# Reading a nanobody interface, one mutation at a time

The target is a bacterial addiction module antidote protein, and the binder is a nanobody. All structures and outcomes here are computed, and none comes from an experiment.

Target sequence: MGKISSYQEDLIESLKDPEEAAAYLNAAIEEGDRAVFLLALRNVAKARGGMTSIAEKTGLNRESLCRMLSKKGNPEIESVYALLHAVGLRLAVEPEAQRTQTV

Starting nanobody: DVQLVESGGGLVQPGGSLRLSCAASGDISRFYGNGWYRQAPGKQRELVATIFGKSYKNYADSVKGRFTISRDNAKNTVYLQMNSLRPEDTAVYYCNATRLGKDDGEEDYWGQGTLVTVSS

Predicted structure:
């Protein structure tokens, strides 16, 4: 069947900590790749209640949540807000870090 | 296909440093996770460090503060900087990479390993 990595199991356990989940999602956002961000959301959802519980909190059935968080998903921004809230997080905007530059 | 090539292993004295590299080639799109594992003689393979994206990193307790994982996306290379090496760090070190498969499944790839020996 498919490969199972000890990385995945260790990751899911780490993401139960909200500080770790936030850092992980922010790292995914820095990549600038929608599919990577949706993967990260899916992993946080698994760690912080499971897909069924999170789907219930957001008013979606489990299959709809899974499709929304697939690599082809394109959730509405309101759905992203609801999902983050359901996993105990919120969206915040920060200035980009300035690059170190010598002029 | 996908190939991972490790390098940088060798013999070093206790307290010394080594930098391992893991270069990925082939169809390398959608890799998002990398790790370093090690296997000492007579022991099971153990996790050393992981990186997701550029900034989310984790380390085994035995190497925290001494080892640093990093990724250079322009070179498709992951590094493990190993400082303050101890005889207990002697092992074959393996690079791992994880990507999204065709059906949202995850695929793991492994290198052949590079030997690190820490001895007087």
């Amino acid at each position: 069947m498919g490969k199972i990595s000890s990385y995945q199991e260790d990751l899911i356990e780490s993401l139960k900590d909200p500080e770790e989940a936030a850092a992980y999602l922010n790292a995914a956002i820095e990549e600038g790749d929608r599919a990577v961000f949706l993967l990260a959301l899916r992993n946080v959802a698994k760690a912080r209640g499971g897909m069924t519980s999170i789907a219930e909190k957001t008013g979606l059935n489990r299959e709809s949540l899974c499709r929304m968080l697939s690599k082809k998903g394109n959730p509405e921004i309101e759905s992203v807000y609801a999902l983050l809230h359901a996993v105990g997080l919120r969206l915040a905007v920060e200035p980009e870090a300035q690059r170190t530059q010598t002029v | 296909d996908v190939q991972l090539v490790e390098s940088g292993g060798g013999l070093v004295q206790p307290g010394g440093s080594l930098r391992l590299s893991c270069a990925a080639s082939g169809d390398i799109s959608r890799f998002y996770g990398n790790g370093w594992y090690r296997q000492a003689p007579g022991k099971q393979r153990e996790l050393v460090a992981t990186i997701f994206g550029k900034s989310y990193k984790n380390y085994a307790d035995s190497v925290k503060g001494r080892f640093t994982i990093s990724r250079d996306n322009a070179k498709n290379t992951v590094y493990l900087q190993m400082n303050s090496l101890r005889p207990e760090d002697t092992a074959v070190y393996y690079c791992n990479a994880t990507r999204l498969g065709k059906d949202d499944g995850e695929e793991d790839y492994w290198g052949q390993g590079t030997l690190v020996t820490v001895s007087s």

Numbering runs sequentially along each chain, without an antibody scheme.

The starting design lies mostly against helices. In CDR2, F52 packs against target Y24, A27, A28 and V36, while Y56 rests on target E20, A23 and Y24 and hydrogen bonds to E20. Binder K54 and S55 hydrogen bond to target E31 and E30, and binder Y37, L47 and T50 meet target Y7 and D10. CDR1's Y32 covers target V36 and L39, and CDR3 reaches target L39 and the loop residues S70 and K71.

Each candidate mutates the running best and is compared with it.

## CDR3 and the target loop

Problem 1. Binder D104 packs against target S70 and K71 and hydrogen bonds to the K71 backbone, while Y109 has no steady contact. What do D104→S and Y109→S do?

Solution. The pair is computed to be about neutral, so the starting design stays. S104 keeps the S70 contact and the K71 bond, and its backbone bonds to target R42, apparently making up for reduced packing.

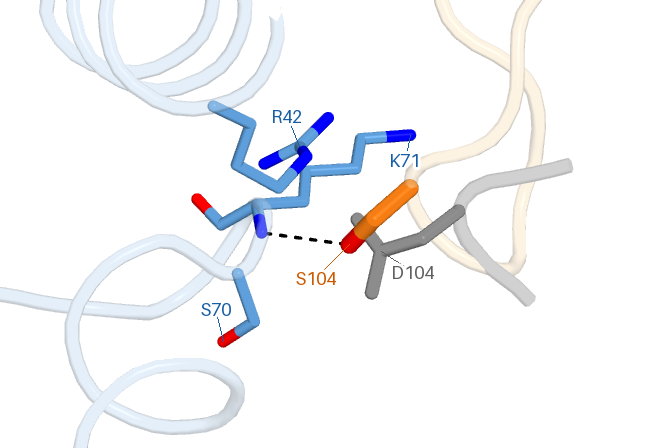
D104→S near target R42, S70 and K71, with the old side chain gray, the new one orange and target residues blue. Each close-up shows one of several predicted models, with close polar atoms joined by dashes; the text goes by what most predictions agree on, which may be fewer bonds.

## CDR2 and its neighbors on the helices

Problem 2. Binder Y56 lays its ring on target E20, A23 and Y24 and bonds to E20. Can Y56→S do that job?

Solution. The mutation is computed to be strongly unfavorable, and no reliable pose emerges. Serine retains a hydroxyl but probably lacks the reach and surface to replace the ring.

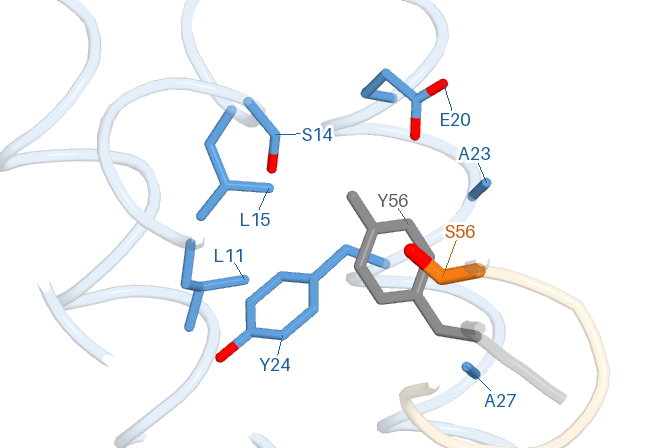
Y56→S beside target E20, A23 and Y24.

Problem 3. Binder N58 only grazes target E20. What follows from N58→I?

Solution. This mutation is computed to be favorable and enters the running best. I58 packs against target L11, so the gain plausibly comes from pairing two hydrophobic side chains.

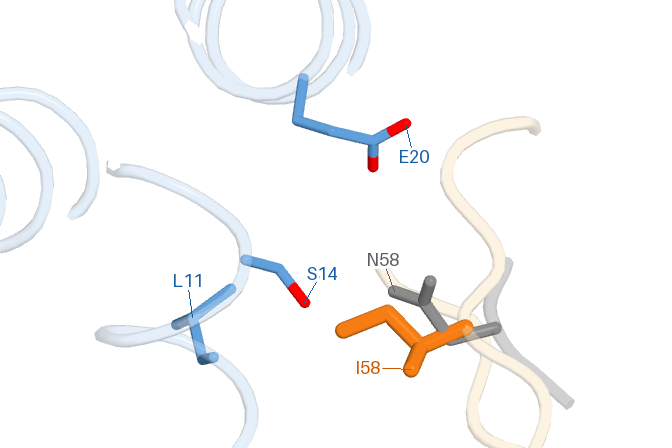
N58→I among target L11, S14 and E20.

Problem 4. Binder F52 sits against target Y24, A27, A28 and V36, and D103 brushes target K71. How do F52→Y and D103→F fare?

Solution. Together they are computed to be very unfavorable, leaving the binding mode uncertain. An added hydroxyl may fit poorly in the nonpolar site around F52, although the new ring in CDR3 could also be responsible.

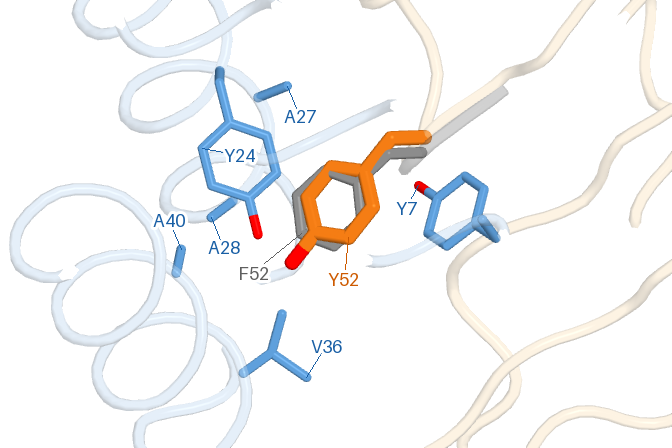
F52→Y with target Y24, A27, A28 and V36.

Problem 5. Binder Y32 covers target V36 and L39, and Y56 holds target E20, A23 and Y24. What happens with Y32→H and Y56→S?

Solution. The result is computed to be strongly unfavorable. Both new residues only skim the target, and I58 leaves target L11, although binder D104 gains a backbone bond to target R42 and E106 packs on target L39. Y56→S was damaging alone, so this says little about histidine.

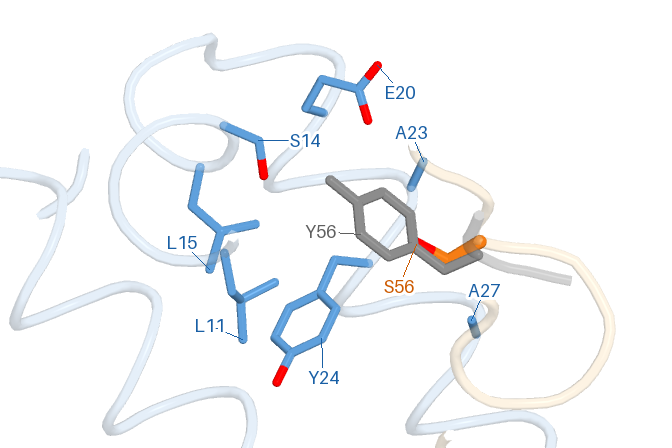
Y56→S near target A23, Y24 and A27.

Problem 6. Binder I58 packs on target L11, beside Y56 on target E20, A23 and Y24. What if both shrink, through Y56→A and I58→V?

Solution. Shrinking them is computed to be highly unfavorable, with no dependable pose. Lost packing surface is a likely cause, but valine's share is unknown.

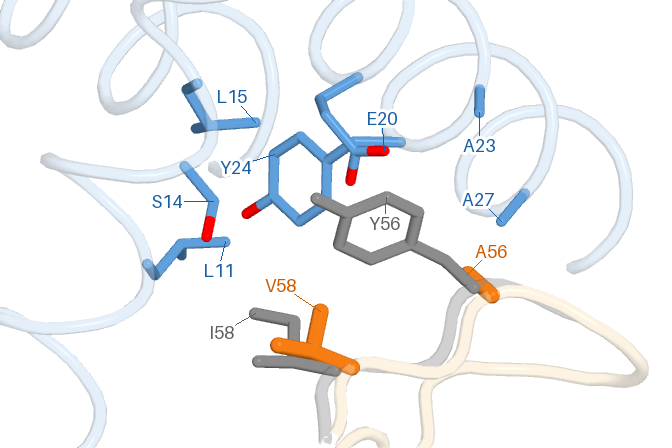
Y56→A and I58→V laid onto the earlier pose, near target L11, E20, A23 and Y24.

Problem 7. Binder Y56 bonds to the acidic target E20, and the G101 backbone bonds to target K71. Do Y56→R and G101→A suit these partners?

Solution. They are computed to be unfavorable by a wide margin, and the model cannot place the binder confidently. Arginine could pair with glutamate, but its flexible chain may replace a ring poorly. Alanine might also restrict the CDR3 backbone.

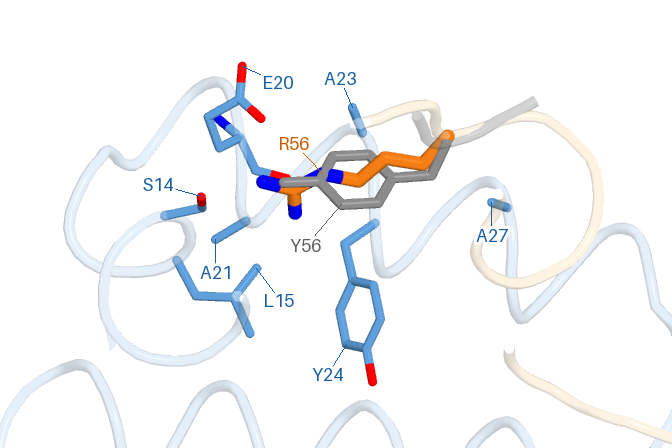
Y56→R laid onto the earlier pose, near target E20, A23 and Y24.

Problem 8. Binder L100 now packs on target A35 and V36, and Y56 on target E20, A23 and Y24. What comes of Y56→L and L100→F?

Solution. This exchange is computed to be very unfavorable and yields no trustworthy pose. Leucine offers neither a flat ring nor a hydrogen bond donor in its side chain, and phenylalanine may crowd its site. Either could matter.

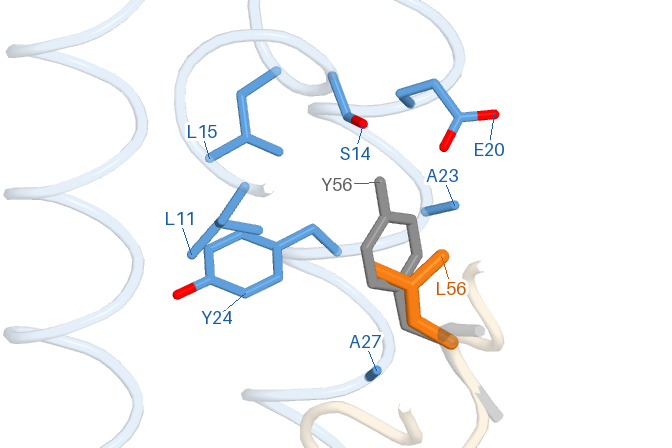
Y56→L laid onto the earlier pose, beside target E20, A23 and Y24.

Problem 9. Binder Y56 still holds target E20, A23 and Y24. With I58 present, what does Y56→S alone do?

Solution. Again it is computed to be strongly unfavorable, without a settled pose. The contact with target L11 apparently cannot compensate for the tyrosine.

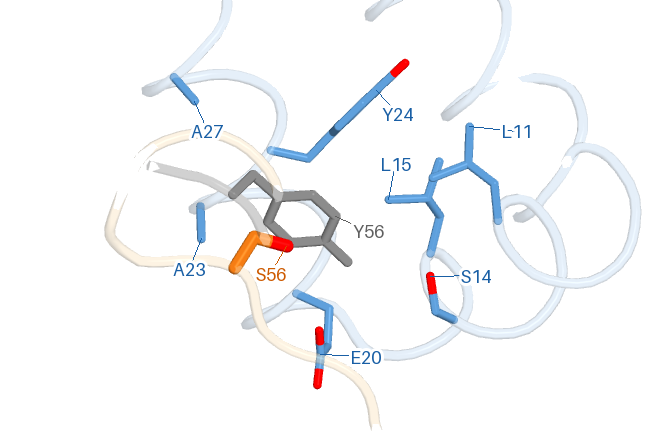
Y56→S with target L11, E20, A23 and Y24.

Problem 10. Binder S55 now lightly touches target A27 and E30, next to Y56 on target E20, A23 and Y24. How do S55→D and Y56→W compare?

Solution. The pair is computed to be unfavorable, though less severely. W56 keeps the tyrosine's partners, adds target L11 and L15, and bonds to both the side chain and backbone of E20. D55 has no steady contact. Its charge may be repelled by target E30, or tryptophan may fit less well than its contacts suggest.

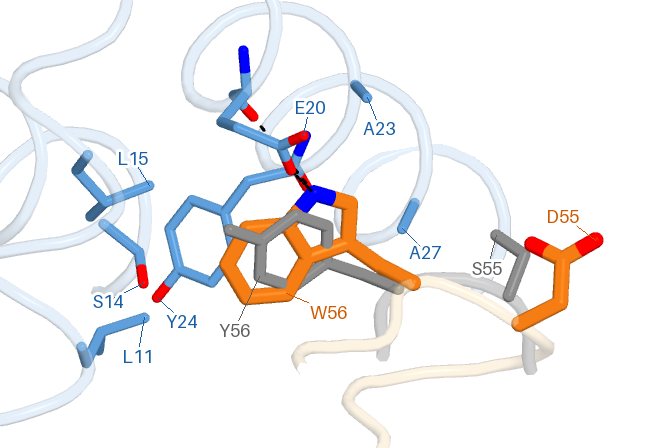
Y56→W and S55→D near target L11, L15, E20, A23 and Y24.

Problem 11. Binder I58 rests on target L11, while E106 just reaches target L39. What is the effect of I58→Y and E106→L?

Solution. The combination is computed to be unfavorable. Y58 contacts target S14 and E20 instead of L11, and L106 packs on target Y7, Q8 and L39. Binder Y37 bonds to target D10 and T98 meets target Y7, but F52 loses target V36. The lost hydrophobic contacts may outweigh the additions.

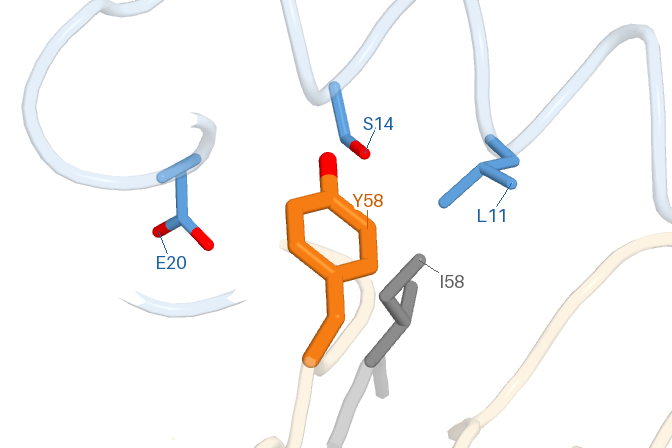
I58→Y among target L11, S14 and E20.

Problem 12. Binder Y56 packs and bonds at target E20, and D103 grazes target K71. Where do Y56→N and D103→S lead?

Solution. They are computed to be very unfavorable, with no convincing pose. Asparagine can donate a hydrogen bond, but probably cannot cover target A23 and Y24 as a ring does.

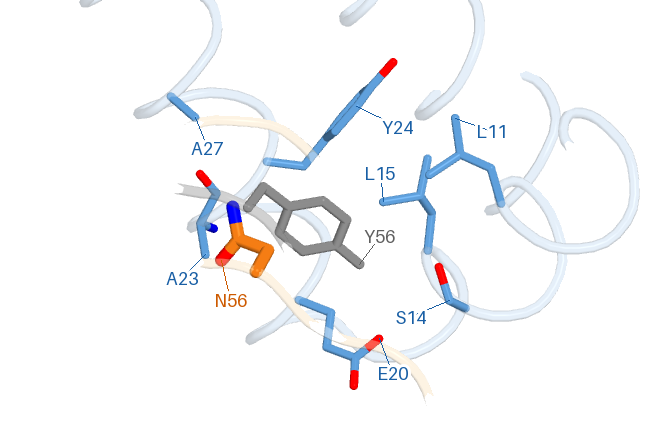
Y56→N near target E20, A23 and Y24.

## Across the three loops

Problem 13. Binder S55 skims target A27 and E30, and K102 skims target K71. What about S55→G and K102→D?

Solution. This candidate is computed to be unfavorable. The D102 backbone bonds to target K71, which L100 now also touches, while G55 has no steady contact. Glycine may loosen CDR2, but the contacts give no clear explanation.

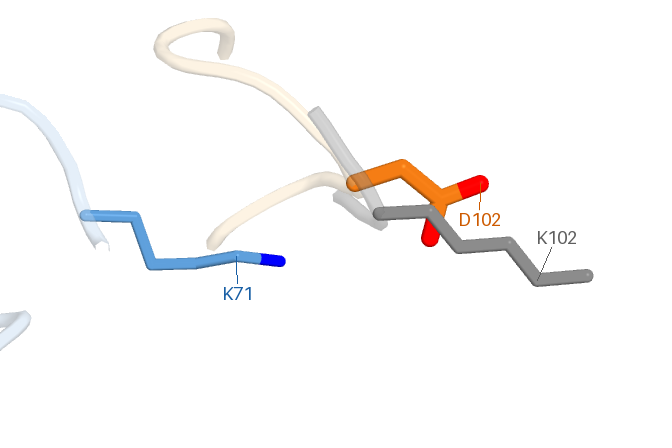
K102→D beside target K71.

Problem 14. Neither binder G33 nor K57 contacts the target steadily. What do G33→V and K57→P bring?

Solution. The pair is computed to be favorable, and both join I58 in the running best. V33 packs on target Y7, and the binder's framework R71 gains a salt bridge with target E31. P57 makes no steady contact. Valine may fill a gap and proline may stiffen CDR2, but their contributions cannot be separated.

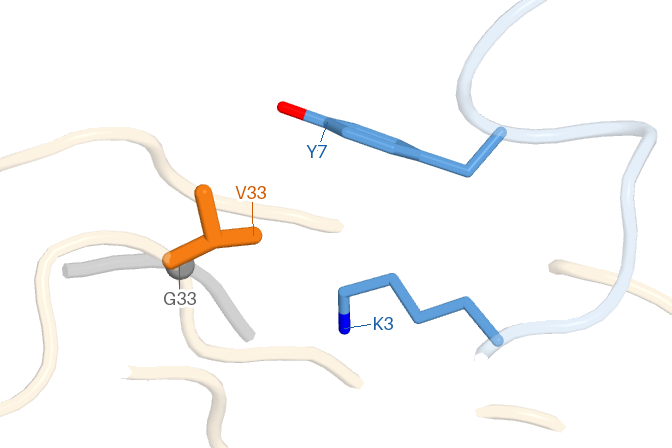
G33→V near target K3 and Y7.

Problem 15. Binder Y56 remains on target E20, A23 and Y24, and D103 at the edge of target K71. How are Y56→P and D103→N received?

Solution. These mutations are computed to be highly unfavorable, and the pose becomes uncertain. Proline removes the aromatic surface and hydroxyl, and may distort the loop beside P57. The effect of N103 is unresolved.

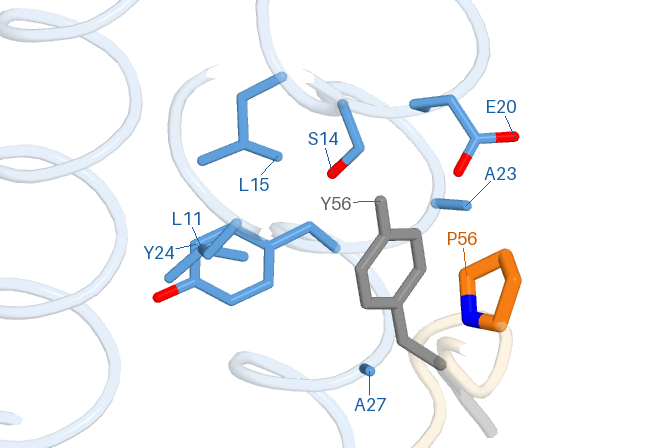
Y56→P laid onto the earlier pose, near target E20, A23 and Y24.

Problem 16. Binder Y32 packs on target V36 and L39, and K102 brushes target K71. What results from Y32→H and K102→S?

Solution. The change is computed to be favorable, and the running best takes both mutations. H32 keeps the same partners and S102 still only brushes K71, so contacts do not explain the gain. Removing a positive charge near the target's lysine may help. Histidine is evidently tolerated in this design, which retains Y56.

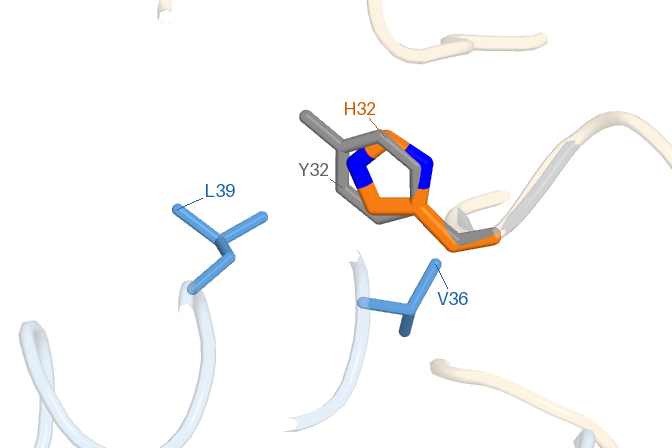
Y32→H against target V36 and L39.

Problem 17. Binder S29 grazes target E31, while D104 packs on target S70 and bonds to the K71 backbone. What do S29→T and D104→S do here?

Solution. Together they are computed to be strongly unfavorable. T29 still grazes E31, but S104 loses steady contact, L100 leaves target A35 and V36, and G101 loses its bond to target K71. CDR3 seems to disengage. D104→S was part of a neutral pair earlier, so the cause may be threonine or the changed background.

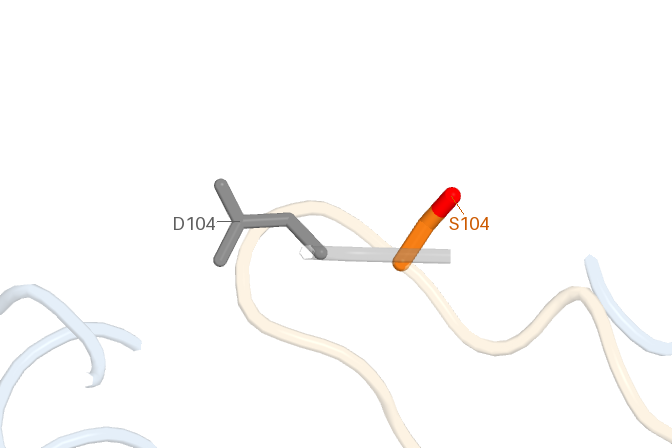
D104→S, with the old binder laid onto the new pose and no target residue close enough to draw.

Problem 18. Binder I58 now packs on target D10 and L11, and Y56 on target E20, A23 and Y24. How do Y56→W and I58→E perform?

Solution. They are computed to be very unfavorable, with no reliable pose. Tryptophan held its site in an earlier candidate, which casts suspicion on glutamate: it would replace hydrophobic packing with a negative charge near target D10.

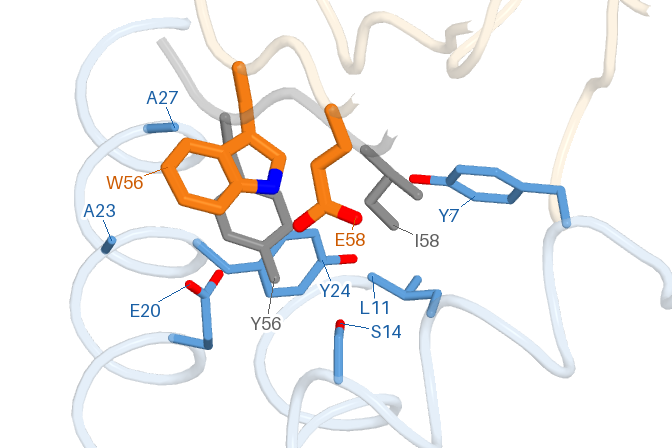
Y56→W and I58→E near target L11, E20, A23 and Y24.

## The whole interface

The overall best is candidate 16, carrying Y32→H, G33→V, K57→P, N58→I and K102→S. It is computed to be far more favorable than the start, with a confidently predicted interface.

Final nanobody: DVQLVESGGGLVQPGGSLRLSCAASGDISRFHVNGWYRQAPGKQRELVATIFGKSYPIYADSVKGRFTISRDNAKNTVYLQMNSLRPEDTAVYYCNATRLGSDDGEEDYWGQGTLVTVSS

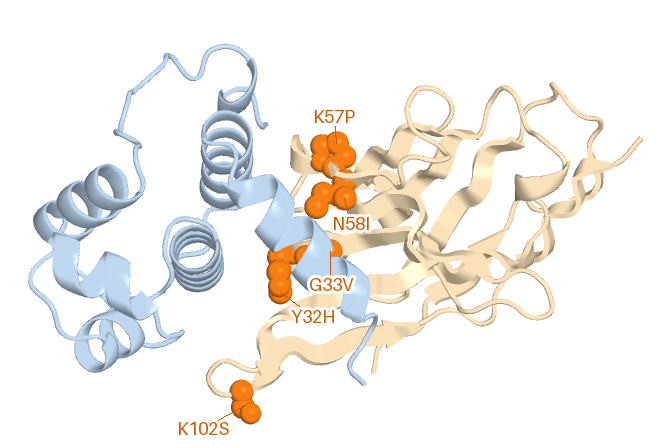
The final complex, with the target pale blue, the binder pale orange and mutated side chains as orange spheres.

The predictions favor an aromatic center in CDR2: F52 on target Y24, A27, A28 and V36, and Y56 on target E20, A23 and Y24, with its hydrogen bond to E20. Every candidate replacing Y56 fares worse, although only serine is tested alone.

Around that center, they favor hydrophobic side chains of moderate size: I58 on target L11, V33 on target Y7 alongside L47 and T50, and L100 on target A35 and V36. The small ring of H32 suffices at target V36 and L39.

Polar contacts complete the modelled interface. Binder S55 and R71 meet target E30 and E31, while G101 and D104 hold target K71. Binder N96 and T98 bond to target K3, against which W110 packs.

The predictions argue most firmly against small or nonaromatic residues at binder position 56. More tentatively, since the evidence comes from paired mutations, they discourage a hydroxyl on the ring at 52, acidic residues at 55 and 58, and changes that detach CDR3 from the target loop.